# Mutating a nanobody against a HicB family antitoxin

The target is a type II toxin-antitoxin system HicB family antitoxin from *Paludibaculum*.

Target sequence: MADQYIAVVEQGERNLSAYFPDLPGCVATGSDLEELKANLAVALRRHLEAMRAHGEEPPAPGTQFLTVETP

Starting nanobody, numbered sequentially along the chain: DVQLVESGGGSVQAGGSLRLSCAASGKTSSLKIFGWFRQAPGKEREGVAAGIRNGRLKYYADSVKGRFTVSLDNAENTVYLQMNSLKPEDTALYYCAATELGFISFGALGEDLYWGQGTQVTVSS

Modelled complex:
């Protein structure tokens, strides 16, 4: 299985966008979450394939979610 | 049928600033992501910055973070690149790019991008 990378999703006026904190230059957008997830998967695969084709090892996933309640 | 035309290139001294513009014309309503790329002599084309239409997300290569700012004017279908604190290593032919796809990967550019002809930026020490 390939590694799992965290994507950070931002809400726009009429769309969603996302990027991978651990994979600079890999970004996506979609009109809803389903479309966004599909585009993220394609972007991720192409990004990782390009890194390996250049002889680069993809960085290990290093991002975690943490939620903190307000006092 | 999309056409991209860059402008604003030129020569400046190190530490100076330039603002690049890219005007899009034709069937521009389907364009989702706009980007700036550059190619220095003897090097491969590399991604510099990208913005998402109607989105808040802006992406920058590490080498330009804090110095370059991308912005989009959807009303005029124009994307800008404000370049501050320029260095000699920023010398390159700068290209505007755009895609109808819902994603971009700087390391895996495909045939799905529209490209401008480029505008030269030269930074002297």
């Amino acid at each position: 299985m390939a590694d799992q990378y965290i994507a950070v999703v931002e809400q726009g006026e009429r769309n969603l966008s996302a990027y991978f904190p651990d994979l600079p230059g890999c970004v996506a957008t979609g009109s809803d979450l389903e479309e966004l997830k599909a585009n993220l998967a394609v972007a991720l695969r192409r990004h990782l394939e390009a890194m390996r084709a250049h002889g680069e090892e993809p960085p290990a996933p290093g991002t975690q979610f943490l939620t903190v309640e307000t006092p | 049928d999309v056409q991209l035309v860059e402008s604003g290139g030129g020569s400046v001294q190190a530490g100076g600033s330039l603002r690049l513009s890219c005007a899009a014309s034709g069937k521009t309503s389907s364009l989702k992501i706009f980007g700036w790329f550059r190619q220095a002599p003897g090097k491969e084309r590399e991604g510099v910055a990208a913005g998402i239409r109607n989105g808040r997300l802006k992406y920058y290569a590490d080498s330009v973070k804090g110095r370059f700012t991308v912005s989009l004017d959807n009303a005029e279908n124009t994307v800008y690149l404000q370049m501050n604190s320029l260095k000699p290593e920023d010398t390159a032919l700068y290209y505007c790019a755009a895609t109808e796809l819902g994603f971009i990967s700087f390391g895996a550019l495909g045939e799905d991008l529209y490209w401008g002809q480029g505008t030269q930026v030269t930074v002297s020490s």

All structures and binding effects here are computed predictions, not measurements.

## E100D/L113D

Would you keep the E100D/L113D variant or drop it? Drop it; predicted binding suffers. Neither of these CDR3 positions holds a steady contact with the target, before or after, so the contacts don't explain the loss.

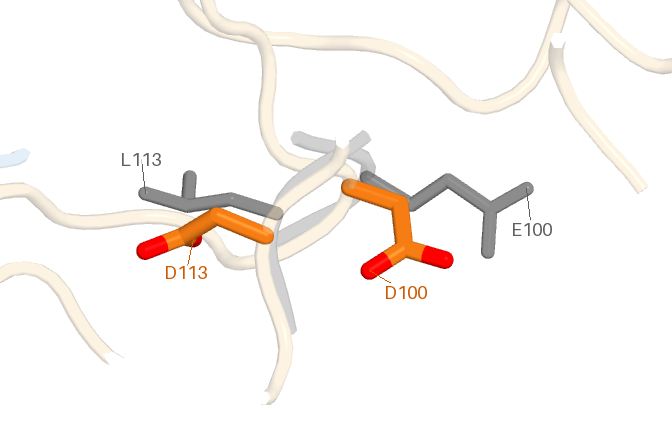
E100D/L113D, with no target residue near enough to draw; close-ups show old side chains in gray, new ones in orange and target residues in blue. In every panel, a dashed line is a polar contact in that particular model; a bond that most other predictions lack is treated as absent in the text.

## N54Y/I104M

What does N54Y/I104M do to the strength of the complex? It strengthens it in the prediction and becomes the running best. In CDR2, Asn54 only grazed a target loop, whereas Tyr54 lies against that loop's Glu13 and Arg14 and forms a backbone hydrogen bond with Glu13. In CDR3, Met104 retains isoleucine's backbone bond to target Val27. The ring plausibly offers the loop a broader surface, though either mutation could be responsible.

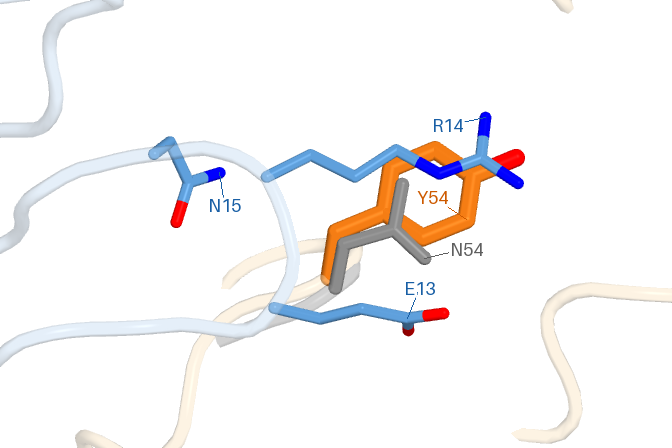
N54Y beside target Glu13, Arg14 and Asn15.

## Y54L/F106L

Following Y54L/F106L, how does the binder compare with the running best? It is predicted to bind worse. Leu54 only brushes the target loop and loses the backbone bond to Glu13. In CDR3, Leu106 keeps phenylalanine's backbone bond to target Gly25. The contacts point toward position 54, but both rings were removed together.

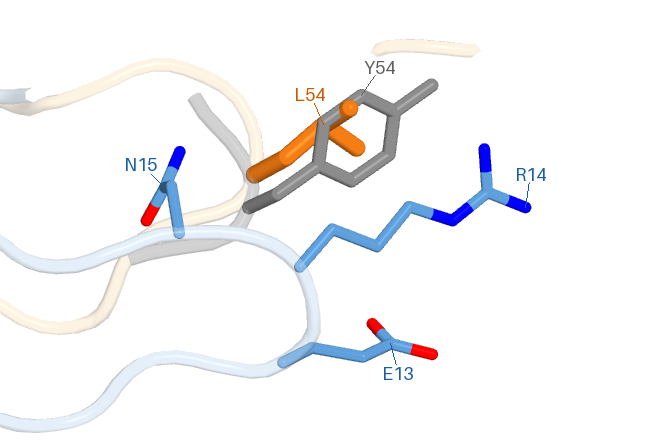
Y54L beside target Glu13, Arg14 and Asn15.

## G107Y

Is G107Y likely to harm binding? No, it is predicted to help, and it joins the running best. Gly107 in CDR3 hardly reached the target's helix. Tyr107 settles against target His47, Ala50, Met51 and Glu56, and hydrogen-bonds to Glu56. Tyrosine seems well suited here, with a ring to cover the exposed helix surface and a hydroxyl for the nearby carboxylate.

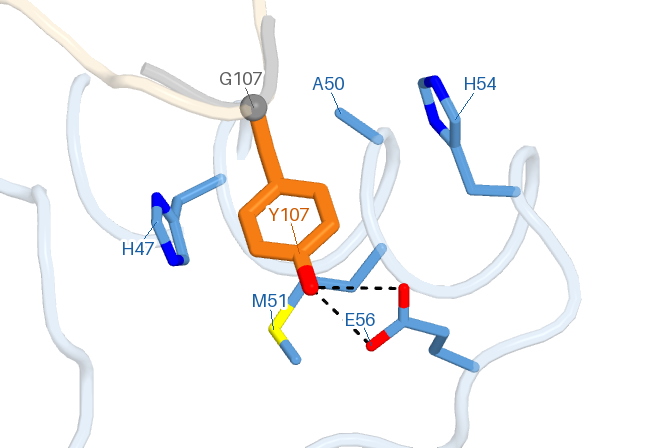
G107Y with target His47, Ala50, Met51, His54 and Glu56.

## M104F/D112P

Should we keep M104F/D112P? No; modelled binding suffers. Phe104 preserves the backbone bond to target Val27, but Pro112 in CDR3 gives up aspartate's salt bridge with target Arg46. That loss, proline's rigidity or the bulkier ring could each contribute.

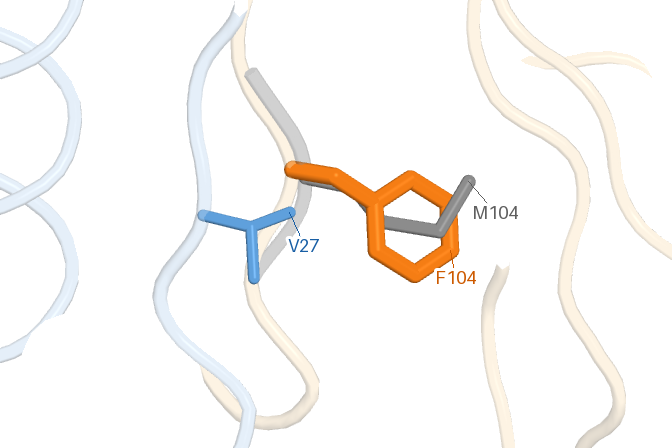
M104F beside target Val27.

## E111D

What does E111D do to the complex? Nothing notable to its predicted strength, so the running best stands. Neither acid makes a lasting target contact from this CDR3 position, which probably explains why shortening it matters little.

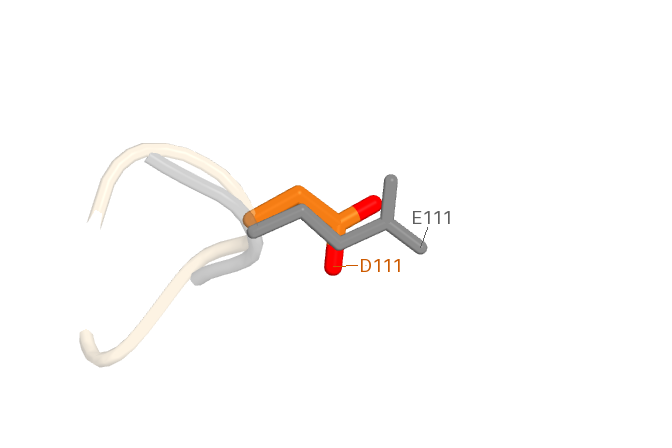
E111D, with no target residue near enough to draw.

## Y54K/Y59F

How does Y54K/Y59F compare with the running best? Its computed binding is weaker. Lys54 loses the backbone bonds to the target loop and brings a positive charge close to target Arg14. Also in CDR2, Phe59 still touches target Tyr19 and Val27, but loses contact with Pro24 and has no hydroxyl to bond to Gly25's backbone. Both mutations are plausible liabilities.

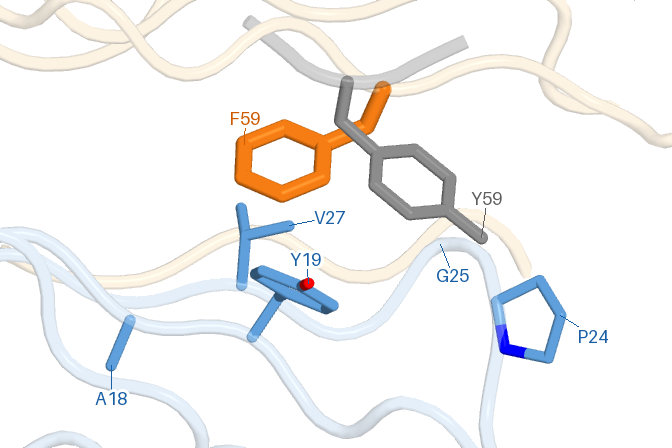
Y59F with target Tyr19, Pro24, Gly25 and Val27.

## R56G/F103Y

Is R56G/F103Y likely to be harmful? No, the prediction improves, and both mutations are carried forward. In CDR3, Tyr103 keeps phenylalanine's seat against target Ala28, Val42, Ala43 and Arg46, and adds a hydrogen bond to Arg46.

In CDR2, Gly56 gives up arginine's contacts with target Gln11 and Gly12, while neighbouring Leu57 gains a backbone hydrogen bond to target Ser17. The added hydroxyl may help, as may a more flexible loop; this variant cannot separate them.

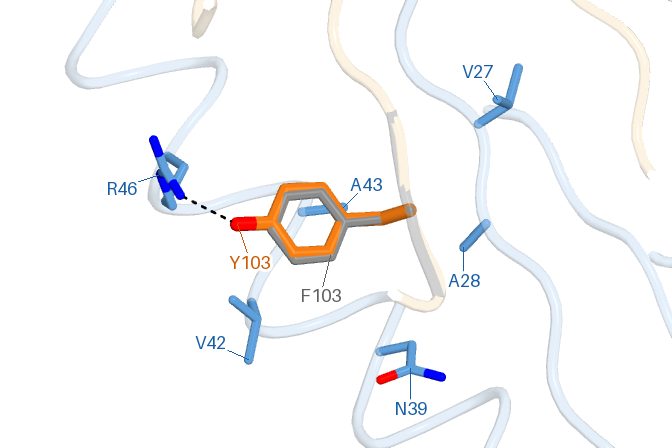
F103Y with target Ala28, Val42, Ala43 and Arg46.

## A108Y

Would you keep A108Y? Better to drop it, as predicted binding falls. Ala108 in CDR3 rested against target Arg46, and Tyr108 adds a hydrogen bond to that contact. Elsewhere, binder Lys32 leaves target Thr29 and binder Leu57 loses its bond to Ser17. The larger ring may shift the fit, although the contacts don't settle the cause.

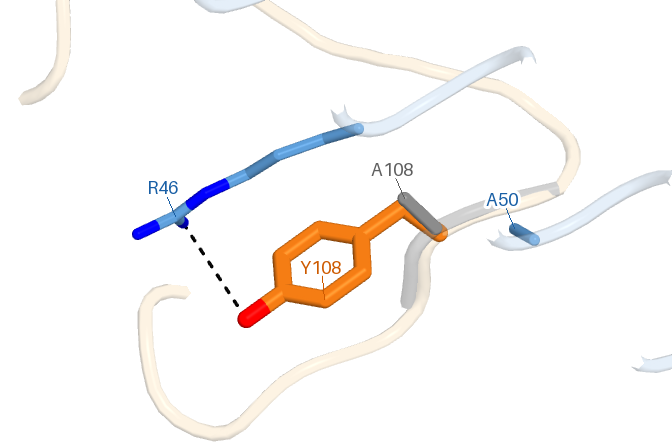
A108Y beside target Arg46 and Ala50.

## G55R/G56W

What does G55R/G56W do to the strength of the complex? It greatly weakens it in the model. Both CDR2 glycines only skimmed the target. Arg55 gains a salt bridge with target Glu10, but Trp56 finds no steady partner, and binder Tyr54 and Leu57 lose their backbone bonds to Glu13 and Ser17. Glycine permits backbone angles that other residues resist, so these replacements may distort the loop.

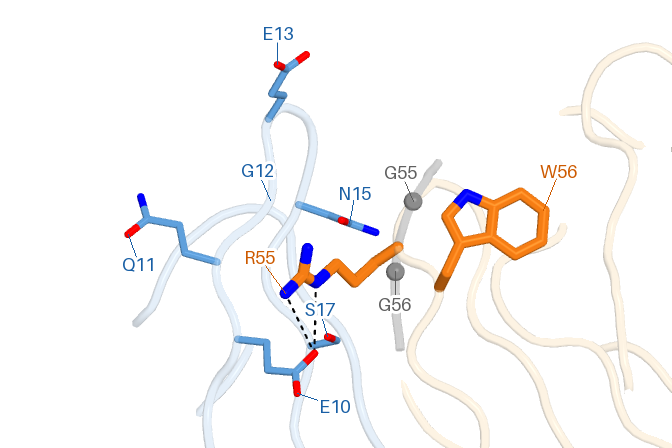
G55R/G56W near target Glu10, Gly12, Glu13, Asn15 and Ser17.

## M104A

How does M104A measure up to the running best? It is expected to bind worse. The backbone bond to target Val27 survives, so the contacts at this position don't explain the drop. Methionine's side chain may help support the shape of CDR3.

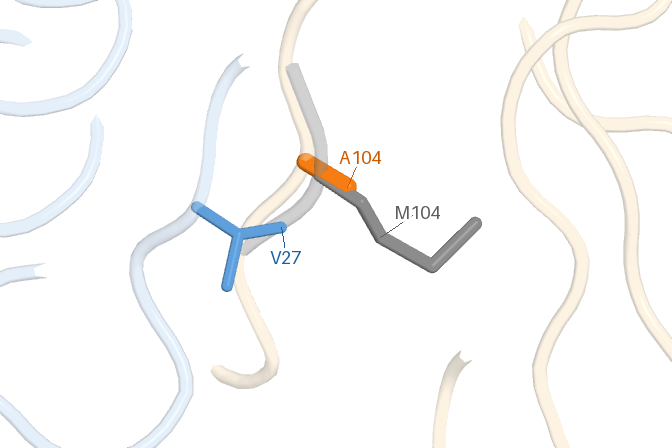
M104A beside target Val27.

## I52V/S105P

Is I52V/S105P likely to harm binding? Yes, and the predicted harm is large. Val52 in CDR2 touches target Ser17 and Thr29, as isoleucine did. Pro105 loses serine's contact and hydrogen bond with target His47, and constrains the backbone between binder residues that bond to the target. Proline is the likelier culprit, though it is not tested alone.

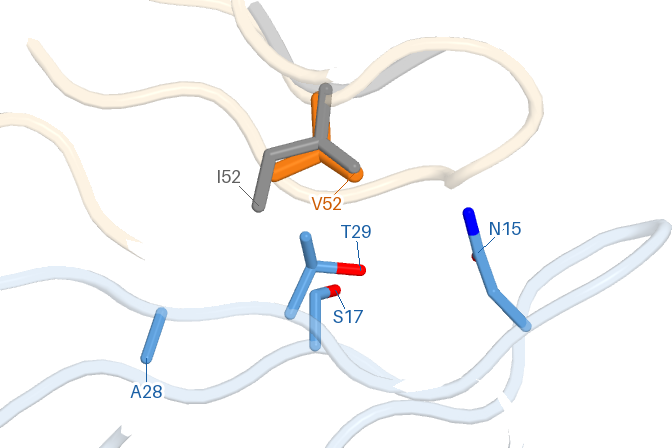
I52V with target Asn15, Ser17, Ala28 and Thr29.

## I52H/Y54E

Keep I52H/Y54E or drop it? Drop it; computed binding suffers badly. His52 exchanges contact with target Ser17 for a hydrogen bond to Asn15, and Glu54 forms a salt bridge with target Arg14. However, backbone bonds from binder positions 53, 54 and 57 to Asn15, Glu13 and Ser17 disappear. The new polar pairings apparently cannot make up for an unseated CDR2.

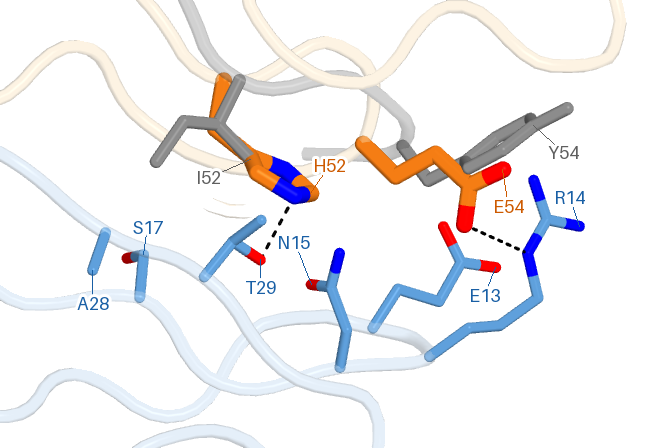
I52H/Y54E with target Glu13, Arg14, Asn15, Ser17 and Thr29.

## G55N/G102S

What effect does G55N/G102S have on the complex? It is predicted to weaken it. Asn55 adds hydrogen bonds to target Asn15 and Ser17. In CDR3, Ser102 keeps glycine's backbone bond to target Thr29 and also touches Asn39. Yet binder Leu57 loses its bond to Ser17, and Tyr59 leaves target Tyr19. Either glycine may be needed for a close fit.

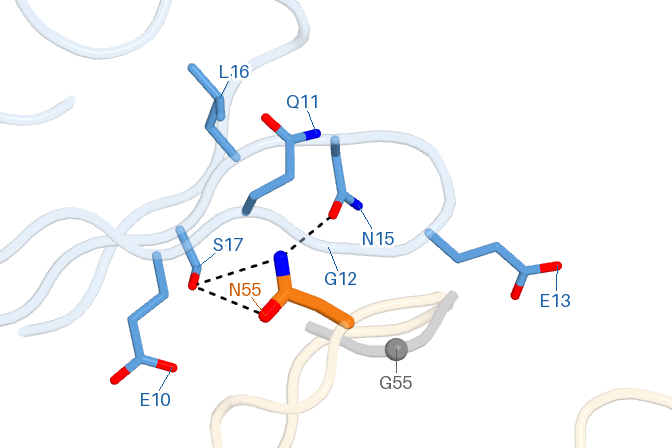
G55N near target Gly12, Asn15 and Ser17.

## F106H

Following F106H, how does the binder compare with the running best? Modelled binding is worse. His106 keeps both the contact and the backbone bond with target Gly25, so the local contacts offer no explanation. A larger, nonpolar ring may simply suit this spot better.

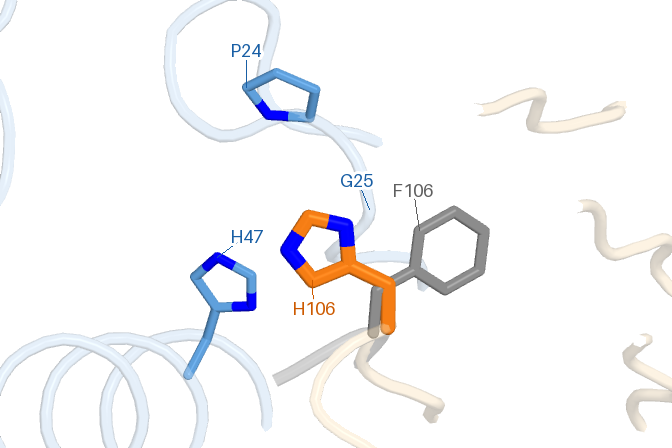
F106H with target Pro24, Gly25 and His47.

## Y59W

Is Y59W likely to be harmful? Yes, according to the prediction. Trp59 still covers target Pro24, Gly25 and Val27, but loses contact with Tyr19 and the hydrogen bond to Gly25's backbone. Phenylalanine also lacked that bond, suggesting that tyrosine's hydroxyl matters.

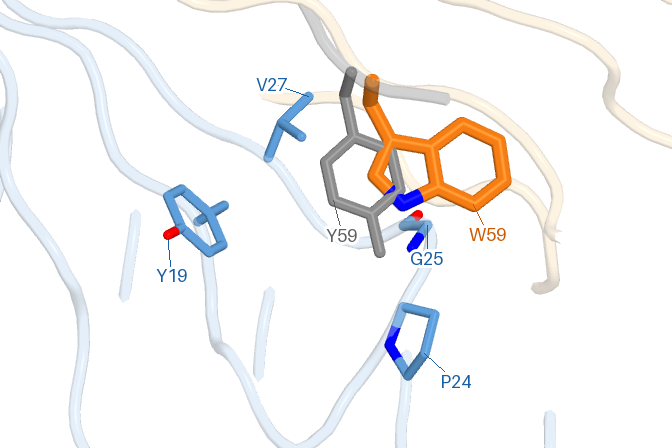
Y59W with target Tyr19, Pro24, Gly25 and Val27.

## What this target wants from a binder

The best design overall carries N54Y/R56G/F103Y/M104/G107Y side chains at its five changed positions, with methionine coming from I104M. It is predicted to bind far better than the starting nanobody, and its modelled interface is confident.

Final sequence: DVQLVESGGGSVQAGGSLRLSCAASGKTSSLKIFGWFRQAPGKEREGVAAGIRYGGLKYYADSVKGRFTVSLDNAENTVYLQMNSLKPEDTALYYCAATELGYMSFYALGEDLYWGQGTQVTVSS

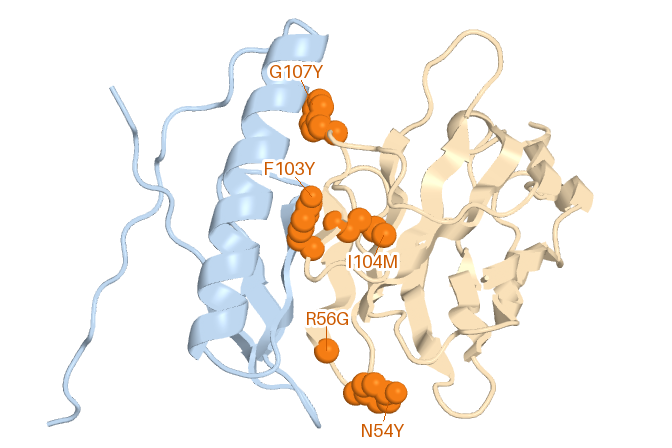
The final complex, with the target in pale blue, the binder in pale orange and side chains that differ from the start as orange spheres.

The predictions favor a CDR3 that runs along the edge of the target's sheet, with binder positions 102, 104 and 106 forming backbone bonds to Thr29, Val27 and Gly25. Methionine is preferred to alanine at 104, and phenylalanine to histidine at 106. Against the target's helix, they favor binder Tyr103 at Arg46, Ser105 at His47, Tyr107 reaching from His47 to Glu56, and a small Ala108.

In CDR2, they favor nonpolar Ile52 against target Ser17 and Thr29, Tyr54 against Arg14, Leu57 against Tyr19 and Val27, and Tyr59 bonding to Gly25. Glycines at binder positions 55, 56 and 102 look worth keeping.

The predictions argue against charge at 54, bulk at 55, 56 or 108, and proline at 105 or 112, though apart from 108 these were tested only in pairs. A new salt bridge or hydrogen bond seems a poor trade when it costs the backbone bonds that seat the loops.